# Side-chain requirements at a nanobody interface with pyrroline-5-carboxylate reductase

The target is pyrroline-5-carboxylate reductase from Gammaproteobacteria, an enzyme of proline biosynthesis, and the sequence used may represent a single domain.

Target sequence: MQHRKITFIGAGNMARAIIAGLVSGGYPANLISVCAPSPNNRDALAADYGIISSADNAACAQEADVVVLAVKPQLMADVCQALQGQVSFDGKLVLSIAAGVQVERFYQLLGQSLNIVRIMPNTRRWSEKA

The site combines hydrophobic helix and strand residues with a rim of polar and charged loops. The binder is a nanobody (VHH) of 120 residues, numbered sequentially rather than by an antibody convention.

Starting binder: DVQLVESGGGLVQAGGSLGLSCAASGTKLTPDEMGWYRQAPGKQREMVATSSSGGTTNYADSAKGRFTISRDNAKNTVYLQMNSLKPEDTAVYYCNYRLIFTPSFQVDYWGQGTQVTVSS

Backbone model:
């Protein structure tokens, strides 16, 4: 099984749920980073799950193979626009857990085409439709 | 974006053979598993054969001994050789590209499907 670097943008309850599932399912914690501007939640996740905490969204996203956009829908535009021009998503998988934000909106916010998949709460198996 | 392009479907008489191929493009990620699934009219999609990146293969009981899956990781391409075809093999065959993060967390991509029709 190939293990990939995963960066979570956002450190809220949705990010926690997915990180907990990854770590308990055997994913190497040292390949997971969580990024948020405020240290409280990201440092708690690092302490609880042994993952990497970072304040720098763009640096973490740039180094990742997989980027999980785990911020609330009302914050998504600001977070994505701050990444625009600083991160190439070419070759990366982007996962979105934002309810009500369509894939096309992410193309607009990040200024590029994406390999993006929406994942839902109580994550099971996901598929991208063409 | 990831695209899966299937080819090789068609009409064949019972007892005949058919080779399917599927190439994945638009990604730098190597899939953990590629495979073939099929769906006959009025039935649910079912696994036919899968191949892991490590070379492990798995076959549905209905395919064992007749179908052979193979994989070229350098080309991100998976093949299905179907021999001794029966009318009950008639279905749309779908290519699957799968990323496995944990047993309960997987991401799947699907092709558009290729029709295989086996006449009696």
């Amino acid at each position: 099984m190939q293990h990939r670097k995963i960066t979570f943008i956002g450190a809220g309850n949705m990010a926690r749920a997915i990180i907990a599932g990854l770590v308990s399912g055997g994913y190497p914690a040292n390949l997971i980073s969580v990024c948020a501007p405020s240290p409280n939640n990201r440092d708690a996740l690092a302490a609880d799950y042994g993952i990497i905490s970072s304040a720098d969204n763009a640096a973490c996203a740039q180094e990742a193979d997989v980027v999980v956009l785990a911020v609330k829908p009302q914050l998504m535009a600001d977070v994505c626009q701050a990444l625009q021009g600083q991160v190439s998503f070419d070759g990366k998988l982007v996962l979105s857990i934002a309810a009500g934000v369509q894939v096309e909106r992410f193309y607009q916010l990040l200024g590029q085409s994406l390999n993006i998949v929406r994942i839902m709460p109580n994550t099971r198996r996901w598929s991208e439709k063409a | 974006d990831v695209q899966l392009v299937e080819s090789g479907g068609g009409l064949v008489q019972a007892g005949g053979s058919l080779g399917l191929s599927c190439a994945a493009s638009g990604t730098k990620l190597t899939p953990d598993e590629m495979g073939w699934y099929r769906q006959a009219p009025g039935k649910q999609r079912e696994m036919v054969a899968t191949s892991s990146s490590g070379g492990t293969t798995n076959y549905a009981d209905s395919a064992k001994g007749r179908f052979t899956i193979s994989r070229d990781n350098a080309k991100n391409t998976v093949y299905l050789q179907m021999n001794s075809l029966k009318p009950e093999d008639t279905a749309v065959y779908y290519c699957n590209y799968r990323l496995i993060f944990t047993p309960s967390f997987q991401v799947d991509y699907w092709g558009q499907g290729t029709q295989v029709t086996v006449s009696s």

At the outset, the binder's CDR3 loop lies across target Leu22, Val66, Val117 and their neighbours, while CDR1 meets target Gln2, Arg4 and Asp90. All structures and effects come from prediction, and none has been confirmed by experiment. Each variant is built on and compared with the baseline, the best design up to that point.

## The CDR3 contacts near target Asn115 and Arg124

The binder with Tyr109Gln is predicted to bind more tightly than the baseline, here the starting design. Tyr109 hydrogen-bonds to target Asn115 and rests against Val117 and Glu128, whereas glutamine keeps only the Val117 contact. Binder Asp108 also loses its salt bridge to target Arg125, but binder Asp1 and Val2 gain backbone hydrogen bonds to target Leu114 and Asn115. The smaller side chain may let the binder's N-terminus settle against the target. Gln109 is carried forward.

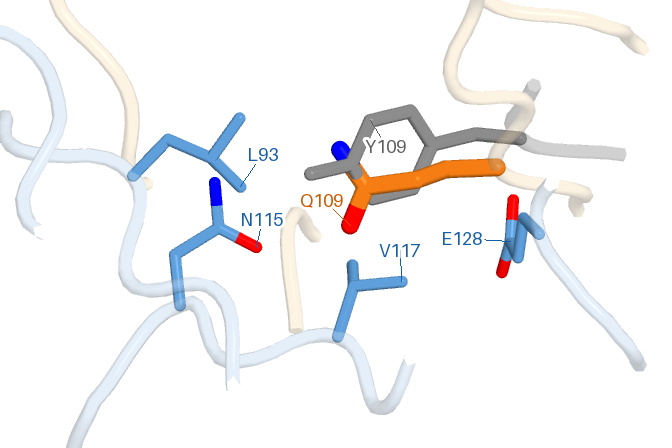
Tyr109Gln near target Asn115, Val117 and Glu128, with the old side chain in gray, the new one in orange and target residues in blue. Dashes in these pictures mark polar contacts in a single prediction; the text counts only contacts that most of the models share.

Ser104Thr leaves predicted binding essentially flat. Serine grazes target Trp126 and threonine grazes Arg124, so the added methyl group apparently finds little to engage. Ser104 stays.

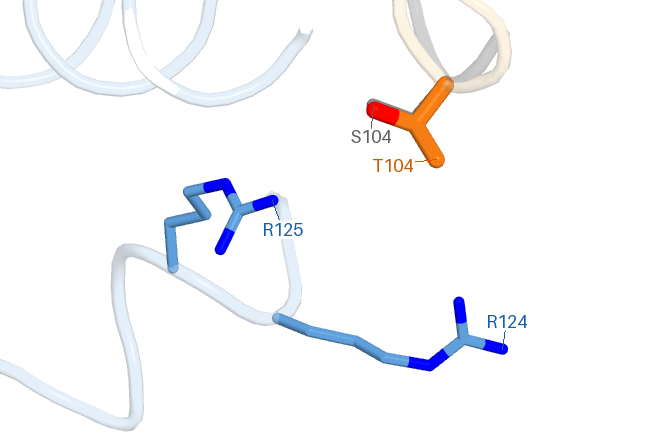
Ser104Thr beside target Arg124 and Arg125.

## The hydrophobic patch around target Leu22

Against the baseline, Thr30Leu/Phe101Trp is predicted to give a far poorer binder. In the baseline, Thr30 touches target Gln2 and makes a backbone hydrogen bond to Arg4, while Phe101 sits against Ile6, Tyr27 and Val66. The variant cannot be placed reliably on the target. Tryptophan may be too bulky for this patch, but the paired replacements cannot be separated, and both are discarded.

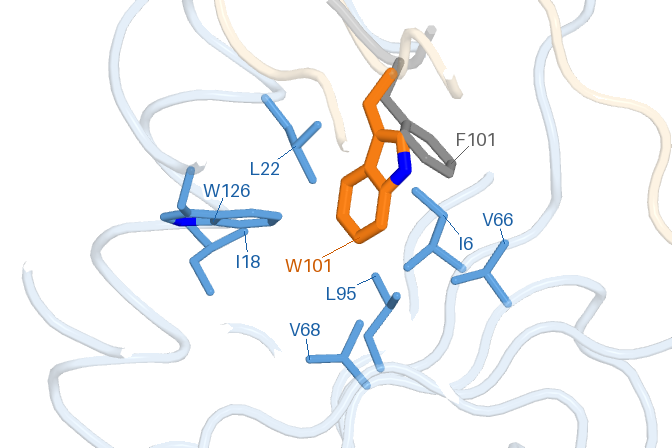
Phe101Trp among target Ile6, Ile18, Leu22, Val66 and Leu95.

The binder carrying Thr102His is expected to bind less tightly than the baseline. Threonine lies against target Leu22 and Gly25. Histidine keeps Gly25 and hydrogen-bonds to the backbone of Gly21, but leaves Leu22, and binder Val2 loses its bond to target Asn115. The new polar contact seems a poor exchange for close nonpolar packing, and Thr102 stays.

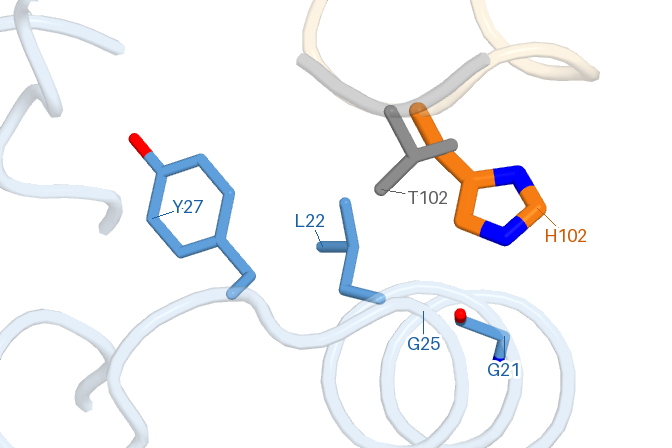
Thr102His beside target Gly21, Leu22, Gly25 and Tyr27.

With Phe101Leu/Phe105Ser, predicted binding falls sharply. Phe101 normally covers target Ile6, Tyr27 and Val66, and Phe105 covers Leu22, Ile119 and Trp126. Without these rings, no dependable arrangement of the complex emerges. Loss of buried hydrophobic surface is a likely cause, although the share of each position is unknown. Neither replacement is kept.

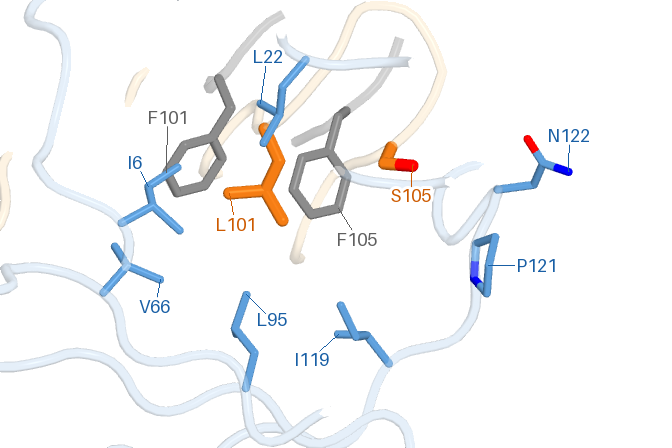
Phe101Leu/Phe105Ser with target Ile6, Leu22, Val66, Leu95 and Ile119.

Phe101Ile alone is also predicted to make a far poorer binder. The contacts with target Ile6, Tyr27 and Val66 give way to an uncertain binding mode. Since isoleucine is itself hydrophobic, this isolated replacement suggests that the patch requires the reach and flat shape of the phenyl ring. Phe101 is retained.

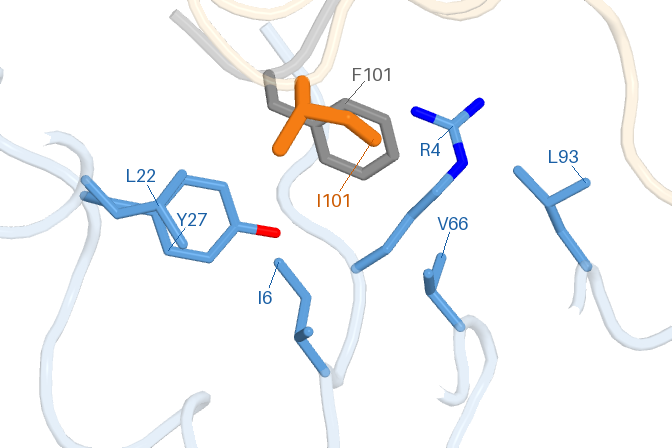
Phe101Ile among target Ile6, Leu22, Tyr27, Val66 and Leu93.

The Thr27His/Thr102Val binder is expected to bind more tightly than the baseline. Binder Thr27 only skims target Gly91 and Asn115, whereas histidine hydrogen-bonds to Asn115. Valine keeps the contacts of Thr102 with target Leu22 and Gly25 and adds Tyr27. Binder Phe105 now reaches target Leu95, although the backbone bonds of binder Asp1 and Val2 are lost. Valine has the shape of threonine with a methyl in place of the hydroxyl, which plausibly suits this nonpolar surface. The gain belongs to the pair, however, and both enter the baseline.

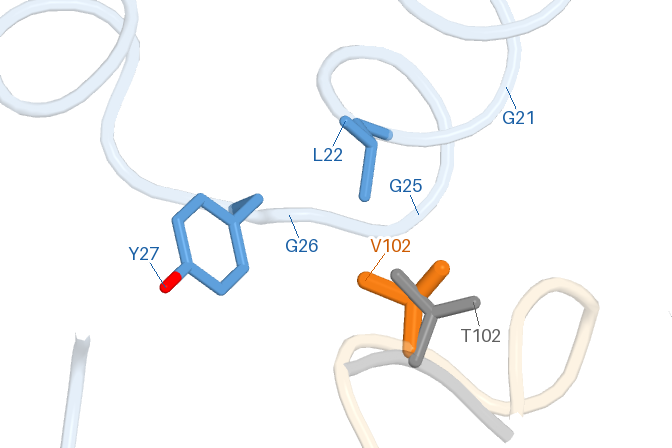
Thr102Val against target Leu22, Gly25 and Tyr27.

## The patch and its charged margins

Asp108Arg produces no clear change in predicted binding. In the current baseline Asp108 again forms a salt bridge with target Arg125, while arginine merely brushes Glu128. Binder Gln109 loses a hydrogen bond it has by now formed with target Asn115. Meanwhile, binder Asp1 and Gly26 gain backbone bonds to target Tyr107 and Asn115, and binder His27 meets Leu93. These shifts may offset one another, and the salt bridge appears dispensable. Asp108 stays.

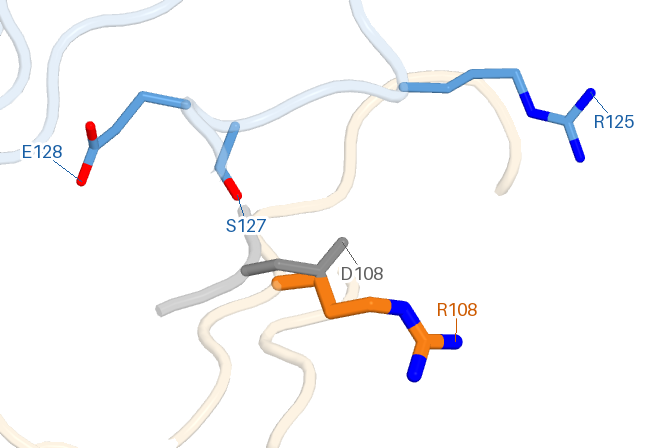
Asp108Arg near target Arg125, Ser127 and Glu128.

Relative to the baseline, Val102Leu is predicted to yield a poorer binder. Leucine still touches target Leu22 and Gly25 but loses Tyr27, and binder Phe105 no longer reaches target Leu95. A longer side chain may hold the loop slightly away from the surface. Val102 is retained.

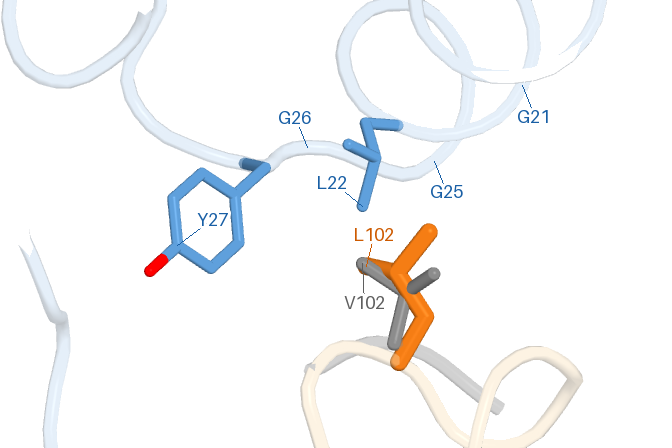
Val102Leu against target Leu22, Gly25 and Tyr27.

The binder with Leu29Lys/Phe101Trp is expected to bind far less tightly than the baseline. Leu29 rests against target Asp65, and Phe101 now contacts Arg4, Ile6, Leu22, Tyr27 and Val66. Lysine could in principle pair with the aspartate, but the variant has no trustworthy placement. Both tryptophan-containing variants thus fare badly, which is consistent with crowding at position 101, though neither isolates it. The pair is discarded.

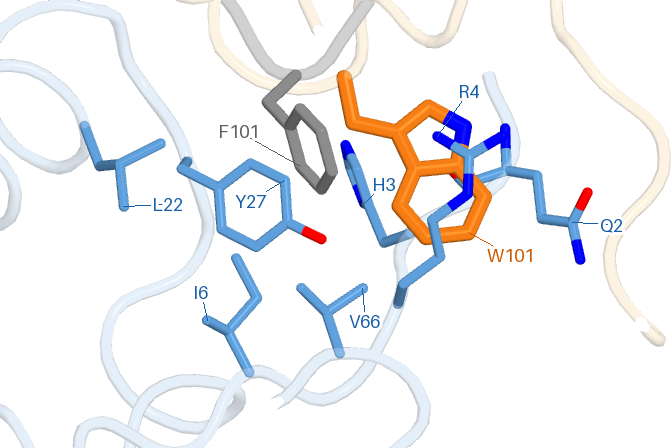
Phe101Trp near target Arg4, Ile6, Leu22, Tyr27 and Val66, with the variant laid onto the earlier design's pose.

For Phe101Asn/Val107His, predicted binding drops steeply. The replacements remove the phenyl ring from its patch and the valine from target Leu95 and Val117, and the geometry of the complex becomes uncertain. Burying polar groups against these largely nonpolar surfaces is probably costly. Because replacing Phe101 alone can produce a drop of this size, the variant says little about position 107. Neither change is kept.

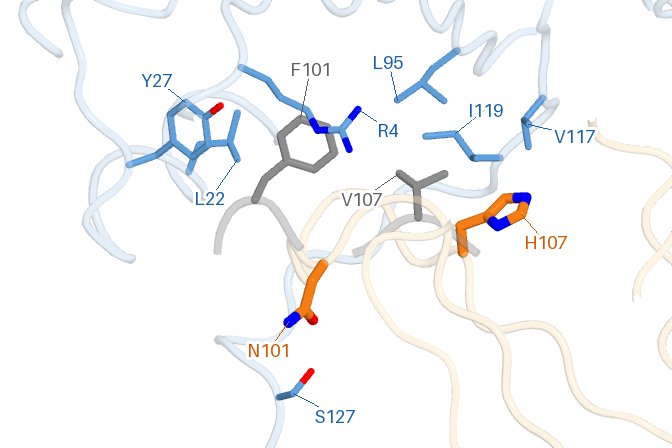
Phe101Asn/Val107His with target Leu22, Tyr27, Leu95, Val117 and Ile119.

Ile100Thr is predicted to leave the binder about as good as the baseline. Both side chains make only glancing contact with target Arg4, so hydrophobicity seems to matter little here, despite the proximity of binder Phe101. Ile100 stays.

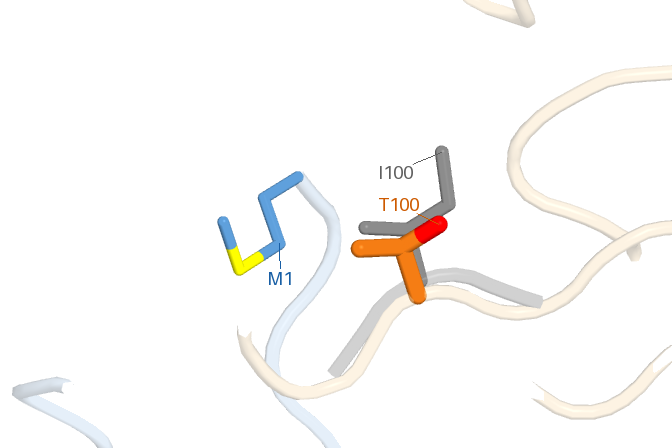
Ile100Thr near target Met1.

The Val102Ile/Gln109Glu binder is expected to bind less tightly than the baseline. Like leucine, isoleucine keeps target Leu22 and Gly25 but loses Tyr27, and binder Phe105 again parts from target Leu95. Glutamate retains the Val117 contact but lacks the hydrogen bond of Gln109 to target Asn115. New contacts from binder Asp1 to target Tyr107 and Leu114, and from binder His27 to Leu93, evidently do not compensate. The resemblance to Val102Leu points to excess bulk at position 102, but the glutamate may contribute too. Both are discarded.

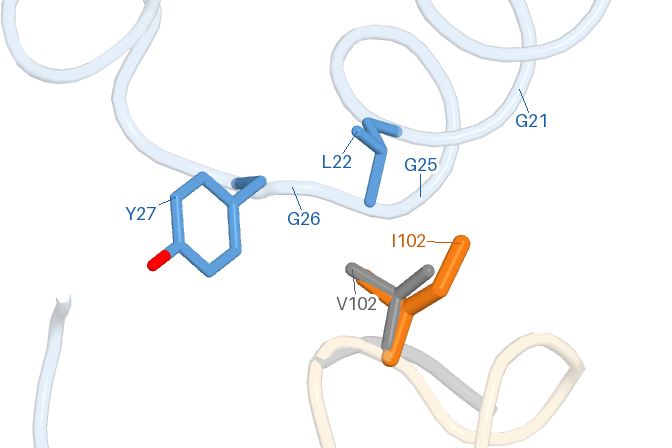
Val102Ile against target Leu22, Gly25 and Tyr27.

## CDR1 and the flanks of CDR3

His27Ile leaves predicted binding roughly level. The hydrogen bond from histidine to target Asn115 becomes a marginal touch, so that bond seems to contribute little. This hints that Val102 supplied more of the earlier joint gain, without demonstrating it. His27 stays.

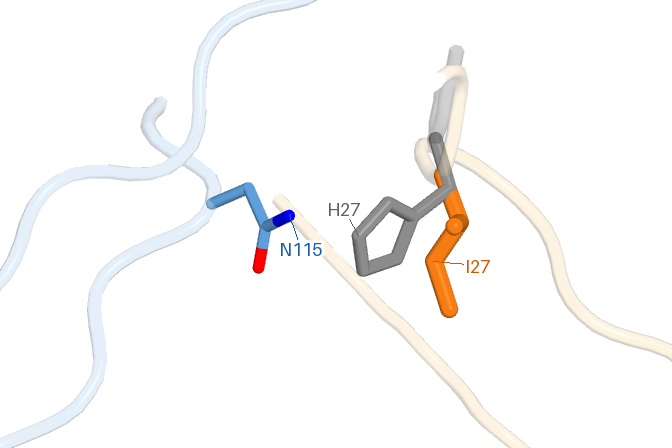
His27Ile beside target Asn115.

Against the baseline, Ser104Asp/Asp108Gly is predicted to give a much poorer binder. Ser104 lies loosely near target Gly21, Arg124, Arg125 and Trp126, and Asp108 pairs with Arg125. The variant has no well-defined position on the target. Loss of the salt bridge is an unlikely sole explanation, since Asp108Arg is tolerated. Glycine may loosen the loop, or a charge at 104 may be poorly accommodated, but the contacts do not settle the matter. Neither is kept.

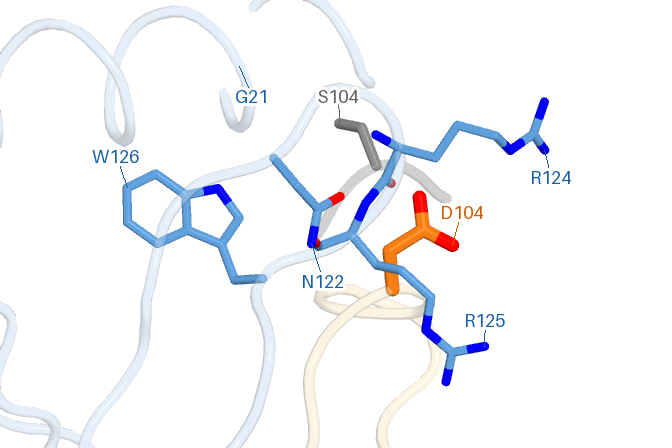
Ser104Asp near target Gly21, Arg124, Arg125 and Trp126, with the variant laid onto the earlier design's pose.

The binder with Lys28Ile is expected to bind more tightly than the baseline. Lysine forms a salt bridge with target Asp90 and lies against Gly91, whereas isoleucine only brushes Gly91 and Asn115. The new contacts arise at the binder's N-terminus: Asp1 meets target Tyr107 and makes a backbone hydrogen bond to Ser113, while Val2 pairs its backbone with that of Leu114. The benefit is therefore probably indirect, and a salt bridge at the rim may be worth little against competition from water. Ile28 is carried forward.

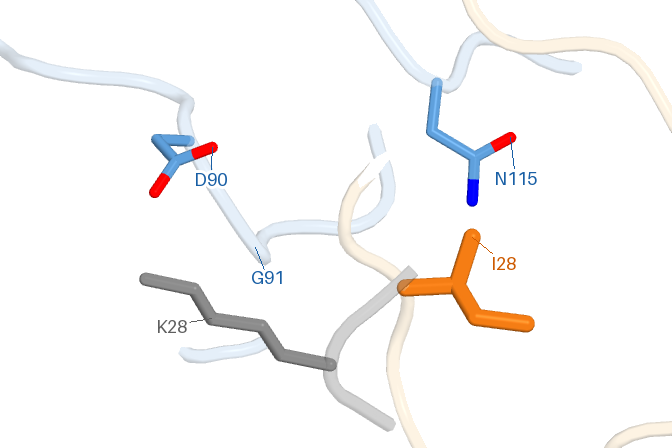
Lys28Ile near target Asp90, Gly91 and Asn115.

With Leu99Arg, predicted binding declines severely. Leucine lies against target Arg4 and Leu93, while arginine finds no stable partner. The binder shifts on the target, and the contacts just gained by Asp1 and Val2 disappear. A long cationic side chain is plausibly disfavored both by the nearby arginine and by the nonpolar leucine. Leu99 is retained.

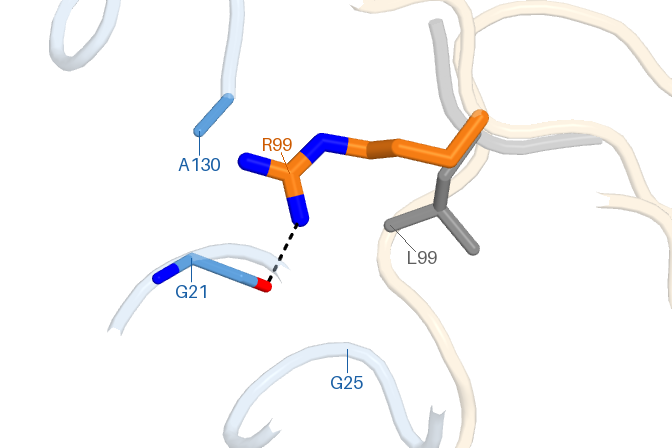
Leu99Arg with target Gly21, Gly25 and Ala130, with the old binder laid onto the new pose.

Gln106Val is predicted to leave binding much as it is in the baseline. Glutamine scarcely reaches target Trp126, whereas valine rests against Arg125, and binder Ile28 moves closer against target Asn115. These peripheral contacts apparently add little, and Gln106 stays.

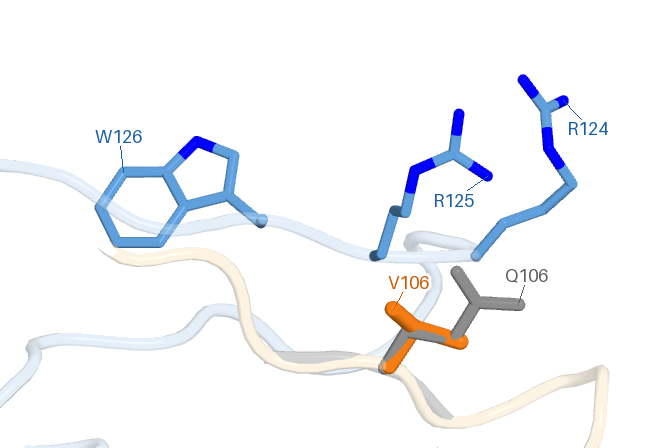
Gln106Val beside target Arg124, Arg125 and Trp126.

## What the target asks of a binder

The best design combines Thr27His/Lys28Ile/Thr102Val/Tyr109Gln. It is predicted to bind far better than the starting nanobody, and its interface is modelled with confidence.

Final binder: DVQLVESGGGLVQAGGSLGLSCAASGHILTPDEMGWYRQAPGKQREMVATSSSGGTTNYADSAKGRFTISRDNAKNTVYLQMNSLKPEDTAVYYCNYRLIFVPSFQVDQWGQGTQVTVSS

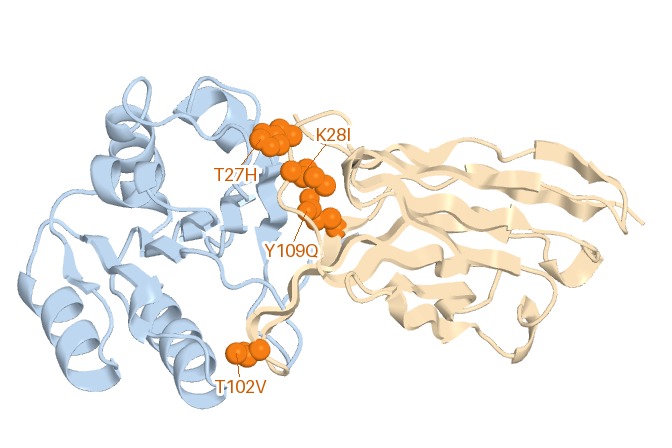
The final complex, with the target in pale blue, the binder in pale orange and side chains that differ from the start as orange spheres.

The predictions favor a hydrophobic CDR3 core of closely matched shape. Binder position 101 is best served by phenylalanine, set against target Arg4, Ile6, Leu22, Tyr27 and Val66, and every variant that replaces it fares far worse. Position 102 favors a compact, beta-branched side chain, with valine reaching target Leu22, Gly25 and Tyr27. Position 99 favors leucine over arginine beside target Arg4 and Leu93. Binder Phe105 covers target Ile18, Leu22, Leu95, Ile119 and Trp126, and Val107 covers Leu95 and Val117. Both appear worth preserving, although neither is tested alone.

At the rim, the predictions favor glutamine over tyrosine at 109 and isoleucine over lysine at 28, each accompanied by backbone pairing between the binder's N-terminus and target Leu114. In the final model, binder His27 hydrogen-bonds to target Asp90, Leu29 touches Asp65, and Thr30 and Asp32 engage Arg4. Positions 27, 100, 104, 106 and 108 each tolerate the single replacement examined, and the salt bridges from 28 and 108 appear expendable.

The changes to avoid, according to these predictions, are replacement of Phe101, larger side chains at 102, arginine at 99, and the combination of aspartate at 104 with glycine at 108.